# Fitting a nanobody to the acidic and hydrophobic face of CdiI

This site on CdiI, a ribonuclease toxin immunity protein from Clostridium, mixes acidic side chains with leucines and aromatic rings. A binder has to cover the hydrophobic surface without stranding nearby carboxylates away from water or a partner. All structures and binding effects here come from computation, and none has been measured.

Target: MYQNQEFIDMMEKNYLDKGQVINVLNIYVYGSKFLQHLDKFINKEGEREQFYGVVYSEDFEKDDDGYFGENKILFYAGDYDDIIDYEDLYLYLYFTCEFYIEKHEDEKEIVQEKLLLIEEAYGIE

Starting nanobody: QVQLQESGGGLVQAGGSLRLSCAASGSGRLIIRTGWYRQAPGKQRELLASIRFPDRISYADSVKDRFTISRDNAKNTVYLQINSLKPEDTAVYYCNSIFRDSGGERYDYWGQGTQVTVSS

Structure prediction before any mutation:
């Protein structure tokens, strides 16, 4: 699994410690498709790769064995997963976006616009 | 573990100003939201202003032209500047903060309050 210690340290310093969330977002933040990943978060769309990904509980019926709670998101990497709620997702995405902007200052405005759309989509007050 | 301490209240003449402070102590937590409230005798507590992570500020209509909320992250302190004070602003002023620990639990804390008294 790709790991950049700078990204991991930043998350932990901000009291964010869900390892599989961090691992998946670390892949996204260093990849070439970061803005597309943000669009999928805006639309509450999962992204399942063979060895890592993002799964929304609401993609399952509430009586399905796959359902794992109201308004929950599962991040997996390898054989491990972490589940977070929408408020925590926003916190993880906020710091991921700030990390990305620091390294891509010319994309600051578009990233900030997408983060506002995420804030709105998840009802963050 | 987490403690909120209000200060800056007191007796002031009508038309005057005060700056209230809400200093947070404790460690290992992220502050999600801090709000300033007031409660006059016989009245319900009312929300005046808030600042939500990362920097979203909101004001009650009744005060938005006279009150300003701000934050000093280095001092872990949230301020409420209250200007053009009227006798009707006489109340106990409270701060409230919602904190999140590293595991994601959220906690709601209130300060003890600071009295603001506005004389004519």
């Amino acid at each position: 699994m790709y790991q950049n210690q700078e990204f991991i340290d930043m998350m932990e310093k901000n009291y964010l410690d869900k390892g599989q969330v961090i691992n998946v977002l670390n892949i996204y933040v260093y990849g070439s498709k970061f803005l597309q990943h943000l669009d999928k978060f805006i639309n509450k769309e999962g992204e399942r790769e063979q060895f890592y990904g993002v799964v929304y509980s609401e993609d399952f019926e509430k009586d399905d064995d796959g359902y794992f709670g109201e308004n929950k998101i599962l991040f997996y990497a390898g054989d491990y997963d972490d589940i977070i709620d929408y408020e925590d997702l926003y916190l993880y995405l906020y710091f991921t976006c700030e990390f990305y902007i620091e390294k891509h200052e010319d994309e600051k405005e578009i990233v900030q616009e997408k983060l506002l759309l995420i804030e709105e989509a998840y009802g963050i007050e | 573990q987490v403690q909120l301490q209000e200060s800056g209240g007191g007796l002031v003449q009508a038309g005057g100003s005060l700056r209230l402070s809400c200093a947070a102590s404790g460690s290992g937590r992220l502050i999600i939201r801090t709000g300033w409230y007031r409660q006059a005798p016989g009245k319900q507590r009312e929300l005046l202003a808030s600042i939500r992570f990362p920097d979203r500020i909101s004001y009650a209509d009744s005060v938005k032209d006279r009150f300003t909320i701000s934050r000093d992250n280095a001092k872990n302190t949230v301020y409420l500047q209250i200007n053009s004070l009227k006798p009707e602003d006489t109340a106990v002023y409270y701060c409230n903060s919602i904190f999140r620990d590293s595991g994601g639990e959220r906690y709601d804390y209130w300060g003890q309050g600071t009295q603001v008294t506005v004389s004519s």

Numbering is sequential along each chain. Initially, nanobody L30 and I32 in CDR1 rest on target L91. In CDR2, F53 and P54 cover hydrophobic helical surface, while R52 and R56 pair with target E119. In CDR3, R100 and R106 meet the target's acidic cluster of D85, E87 and D88.

Substitutions always refer to the nanobody. Each mutant is compared with the template, the best design so far.

## CDR1, CDR3 and the acidic cluster

R29F+R106K is predicted to stabilize the complex and becomes the template. In CDR1, F29 only grazes target Y15, as the arginine did, while nanobody L30 shifts from target L91 to Y15. In CDR3, K106 keeps salt bridges to target D85 and E87 but drops the one to D88. Neither substitution can be credited separately.

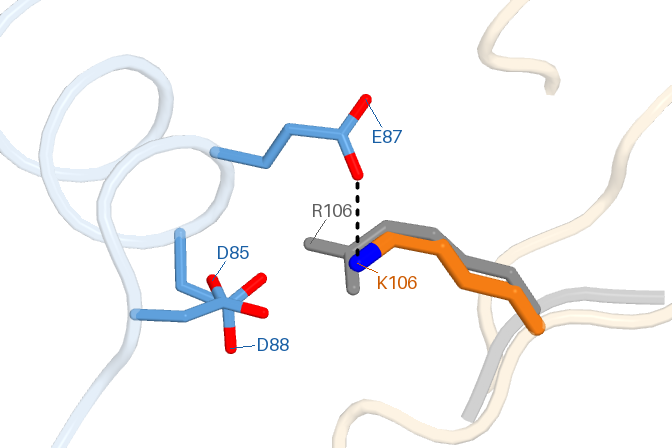
R106K beside target D85, E87 and D88, with the old side chain gray, the new one orange and target residues blue. Each close-up shows one of several predicted models, with close polar atoms joined by dashes; some don't hold up in repeat predictions, and the text doesn't count them.

I98R leaves predicted stability about the same and is set aside. The CDR3 isoleucine has no steady target contact, whereas arginine reaches target E87. A new salt bridge need not pay off, since both charges must give up some hydration.

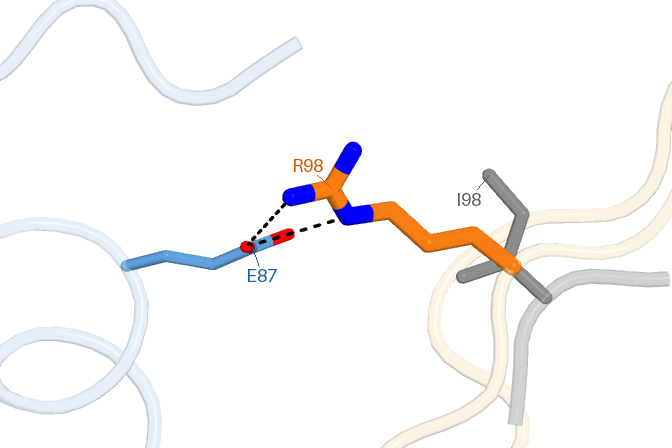
I98R with target E87.

D101F is predicted to stabilize the complex and is carried forward. Both side chains merely brush target Y15. Elsewhere in CDR3, the G103 backbone gains a hydrogen bond to target D17, and S102 leaves Y15. Removing negative charge near an acidic surface may help, as may a shift in the loop.

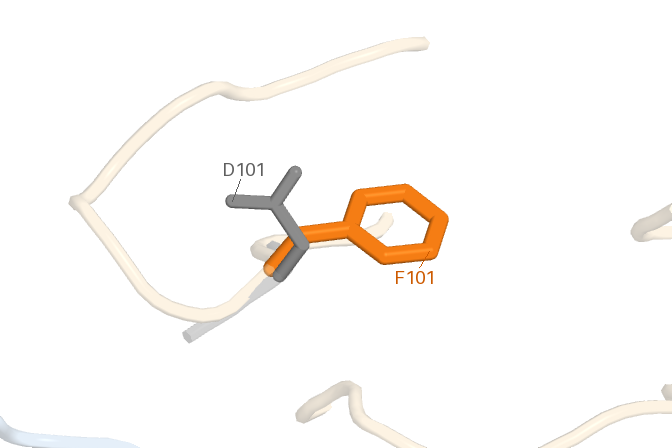
D101F, with no target residue close enough to draw.

On this new template, I98R is predicted to stabilize the complex, and it is kept. R98 again pairs with target E87, while nanobody K106 loses its bridge to that residue and I32 leaves target L91. The background differs only by D101F, so the arginine's value seems to depend on the surrounding loop's charge or shape.

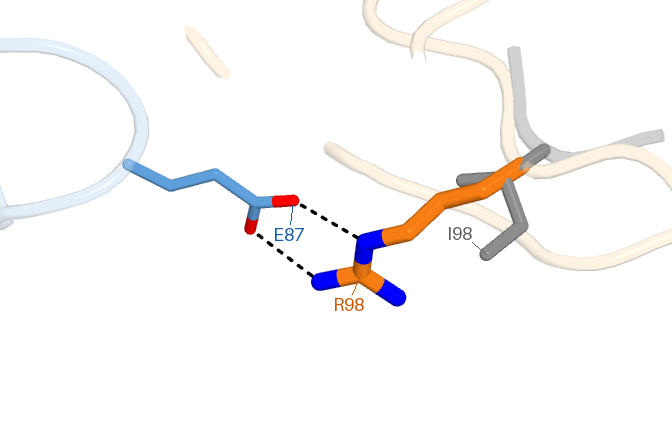
I98R with target E87, in the template containing F101.

## CDR2 and the target's C-terminus

R52T is predicted to destabilize the complex. R52 lies along target E119, I124 and E125, forming a salt bridge with E119 and a hydrogen bond to the I124 backbone. Threonine touches only E125, bonding to its backbone, and nanobody R56 loses its packing against E119. The short, neutral side chain probably cannot span this acidic stretch.

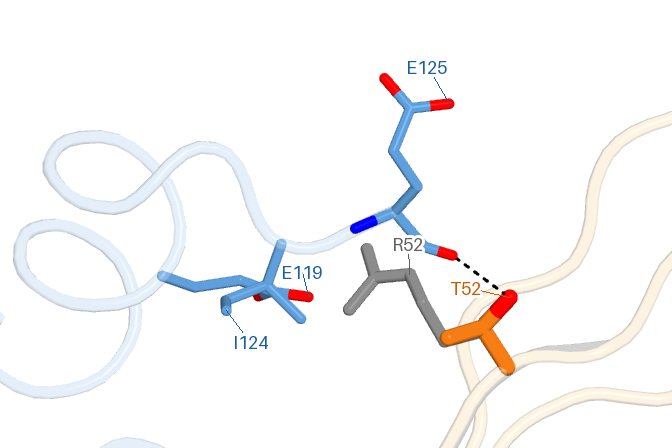
R52T with target E119, I124 and E125.

## The loops around target Y15 and D88

R100A+G104N is predicted to destabilize the complex greatly. R100 bonds to the target's Y15 backbone, pairs with D88 and leans on L91; alanine retains only a faint touch on L91. N104 goes beyond glycine's slight contact with target D88, meeting K18 and hydrogen bonding to D88 and Y92. Either the lost arginine or the replaced glycine could account for the penalty.

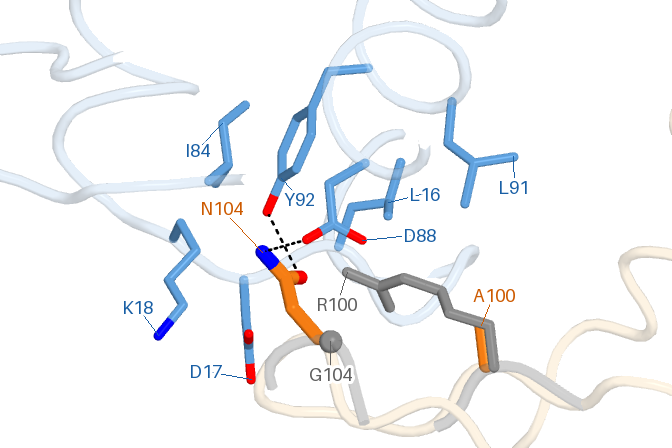
R100A+G104N amid target L16, D17, K18, D88, L91 and Y92.

G28W also brings a large predicted destabilization. The CDR1 glycine lightly touches target Y15, but the mutant cannot be placed reliably, so its contacts offer no explanation. Crowding or backbone strain is possible.

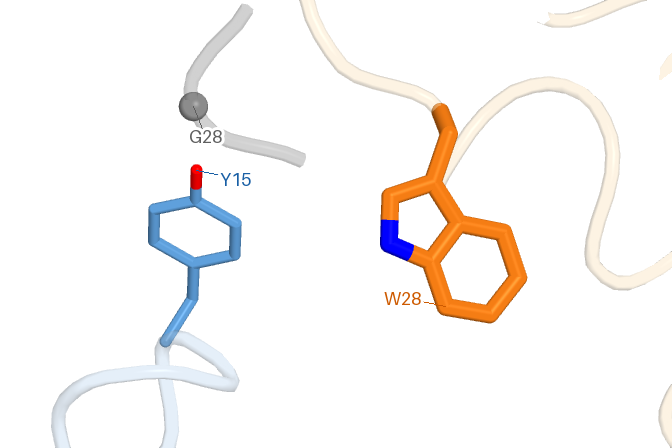
G28W near target Y15, with the mutant laid onto the template's pose.

With L30I, predicted stability is essentially unchanged, and the template stays. The side chain's contact moves from target Y15 to N14, suggesting that this CDR1 position tolerates either aliphatic shape.

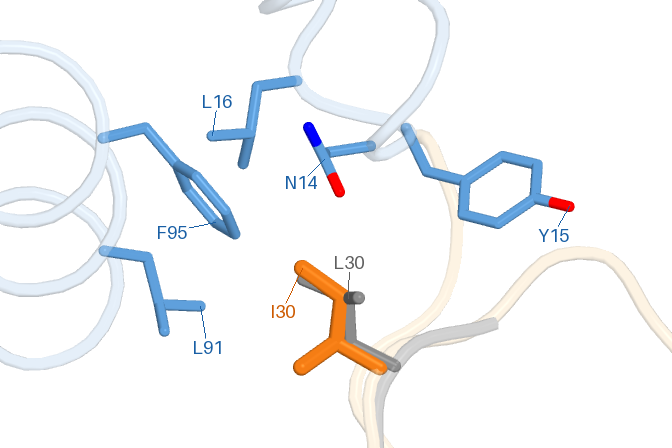
L30I with target N14, Y15, L16, L91 and F95.

## The arginines facing target E119 and E87

R52Y+R98H is predicted to destabilize the complex severely. Like threonine, Y52 contacts target E125 and its backbone but gives up E119 and I124. H98 replaces the salt bridge to target E87 with a hydrogen bond. Nanobody K106 regains its E87 bridge, while G103 loses target D17. Removing positive charge at both acidic patches is a plausible cause, though the shares are unknown.

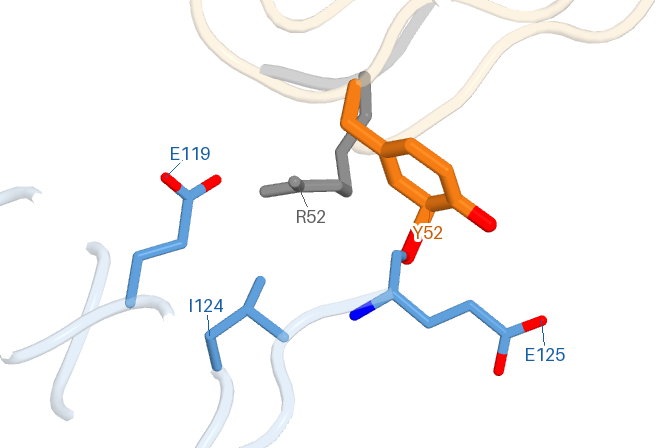
R52Y with target E119, I124 and E125.

For R56I, the prediction is a less stable complex. Isoleucine still sits against target E119 but cannot form the salt bridge. This CDR2 position appears to need charge as well as contact.

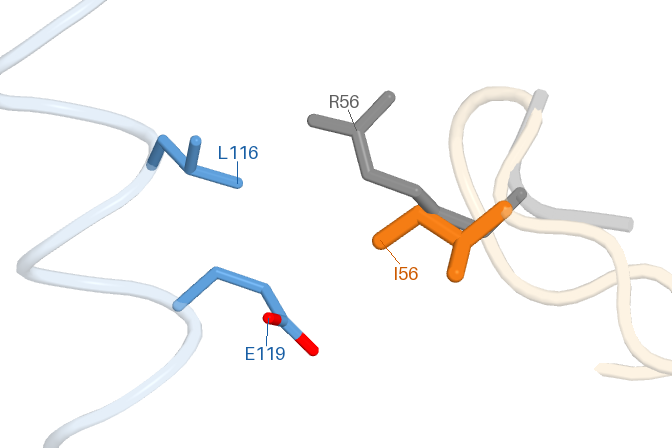
R56I with target L116 and E119.

## The CDR3 turn

G104P is predicted to destabilize the complex sharply. Proline, like glycine, hardly meets target D88. However, nanobody R100 comes off target L91 and G103 loses its bond to target D17, although K106 recovers its bridge to target E87. Proline's restricted backbone may distort the loop.

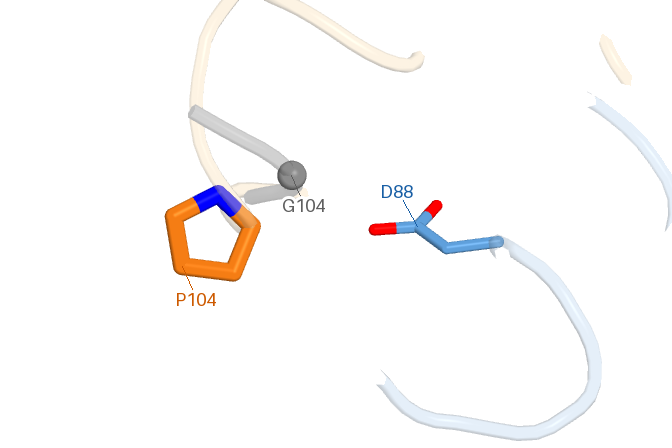
G104P beside target D88.

A large predicted destabilization also follows G104I. Isoleucine reaches target K18, while nanobody R100 moves from target L91 to L16 and L30 leaves target Y15. With both rigid and branched replacements faring badly, the loop may need a conformation that glycine adopts most easily.

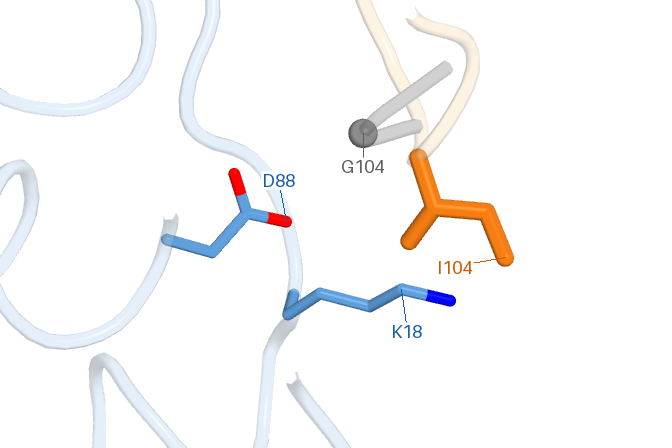
G104I with target K18 and D88.

## CDR2 against the helices

P54F is predicted to destabilize the complex markedly. Proline nestles against target Y90 and Y94; phenylalanine keeps Y94 but trades Y90 for L115 and L116. Nanobody R52 loses its packing on target I124, and G103 its bond to target D17. The larger ring may displace the binder, or CDR2 may depend on proline's rigidity.

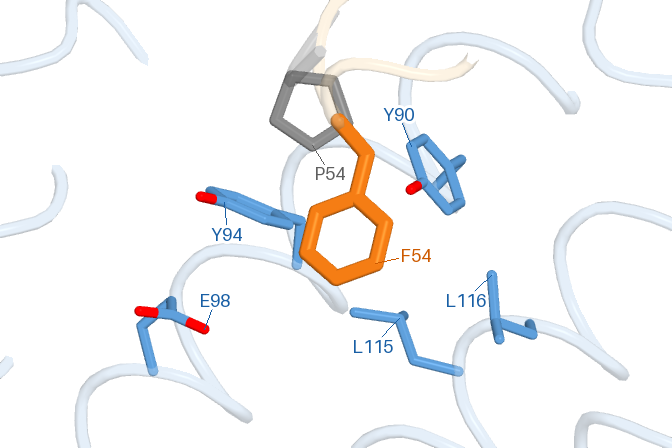
P54F with target Y90, Y94, E98, L115 and L116.

## CDR3 and CDR1 along the target's Y15 loop

G103S is predicted to destabilize the complex. The backbone hydrogen bond to target D17 disappears, leaving serine with a glancing contact on K18, while nanobody S102 returns to target Y15. Even a small side chain may disfavor the geometry that presents the backbone to D17.

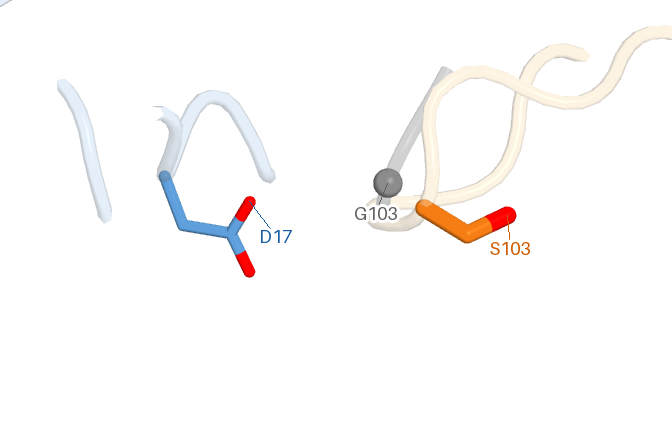
G103S beside target D17.

F101E likewise lowers the predicted stability of the complex. Neither residue holds a steady target contact, but nanobody R100 shifts its packing from target L91 to D88. Both aspartate and glutamate fare worse here than phenylalanine, consistent with repulsion from the acidic target or an indirect effect on the loop.

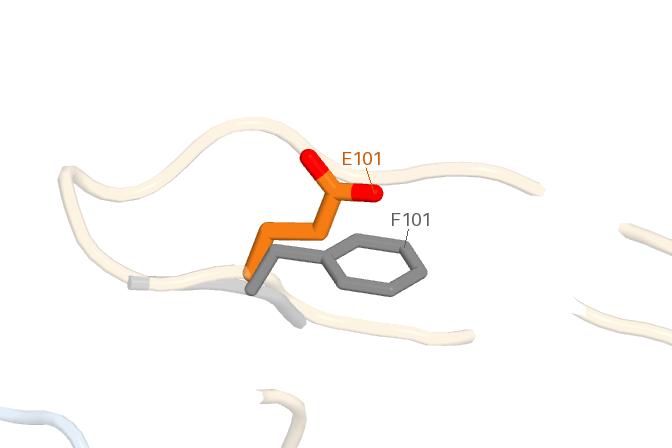
F101E, with no target residue near enough to show.

G28A+G104A is predicted to destabilize the complex substantially. A28 makes closer contact with target Y15 than glycine does, and A104 still only skims target D88. Nanobody R100 again leaves target L91. This fits the other results at position 104, although A28 could contribute.

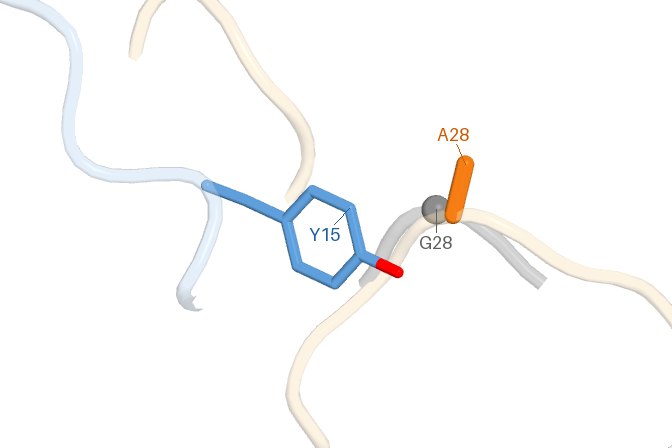
G28A beside target Y15.

With F29L+G103P, the predicted destabilization is large. L29 remains as peripheral to target Y15 as F29. Proline, which has no backbone NH, loses the hydrogen bond to target D17 and only brushes D17 and K18, and nanobody R100 slips off target L91. The G103S result makes proline the likelier cause, without clearing L29.

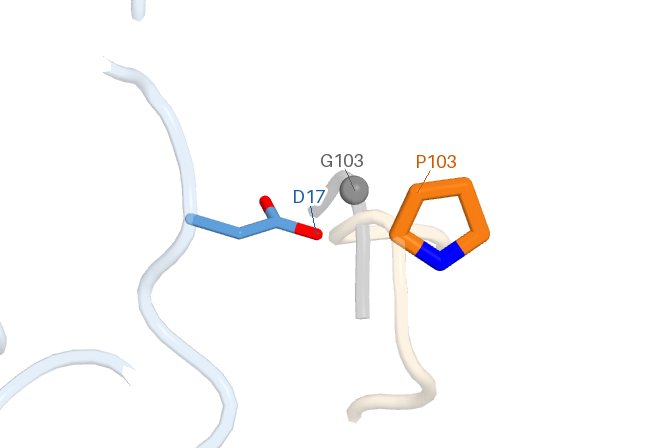
G103P beside target D17.

## The arginines facing target E119 and D88

R52T+R100F is predicted to destabilize the complex. T52 again gives up target E119 and I124 while holding E125. F100 rests on target L16 and L91 but loses the D88 salt bridge and the bond to the Y15 backbone. Nanobody L30 and I32 pick up target F95 and L91, respectively. Since R52T is unfavorable alone, this mutant does not establish a penalty for F100.

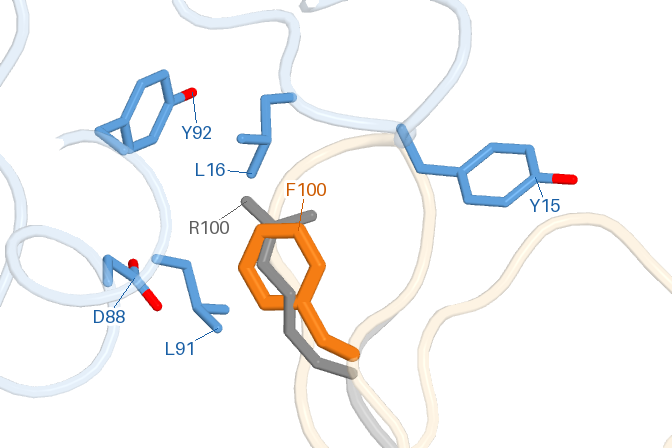
R100F with target Y15, L16, D88, L91 and Y92.

## The assembled interface

The best design overall carries R29F+I98R+D101F+R106K. It is predicted to form a far more stable complex than the starting nanobody, with a confidently modelled interface.

Final nanobody: QVQLQESGGGLVQAGGSLRLSCAASGSGFLIIRTGWYRQAPGKQRELLASIRFPDRISYADSVKDRFTISRDNAKNTVYLQINSLKPEDTAVYYCNSRFRFSGGEKYDYWGQGTQVTVSS

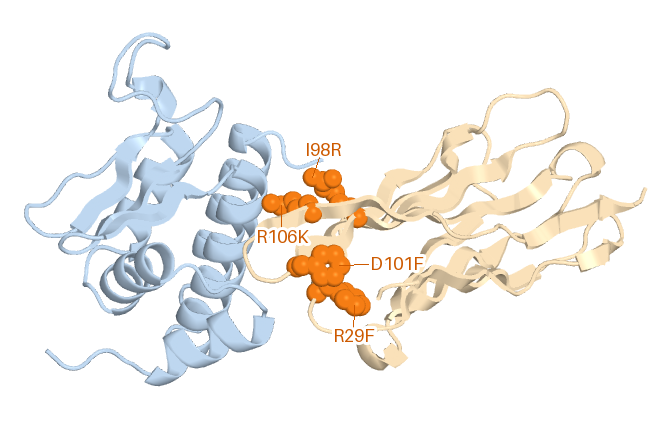
The whole final complex, with the target pale blue, the nanobody pale orange and side chains that differ from the start as orange spheres.

The predictions favor long, positive side chains facing both acidic patches. Nanobody R52 and R56 engage target E119, R98 pairs with target E87, and K106 with target D85 and D88. Nanobody R100 links target D88, L91 and the Y15 backbone, though its contribution is never isolated.

Between these patches, the models place nanobody F53, which is never varied, on target L91, Y94 and F95, and favor compact P54 against target Y90 and Y94. Leucine or isoleucine serves at nanobody position 30. Glycine is preferred at 103, whose backbone bonds to target D17, and at 104.

The predictions argue against neutral replacements at 52 or 56, an acid at 101, a bulky aromatic at 28 or 54, and side chains at 103 or 104, even when these add contacts.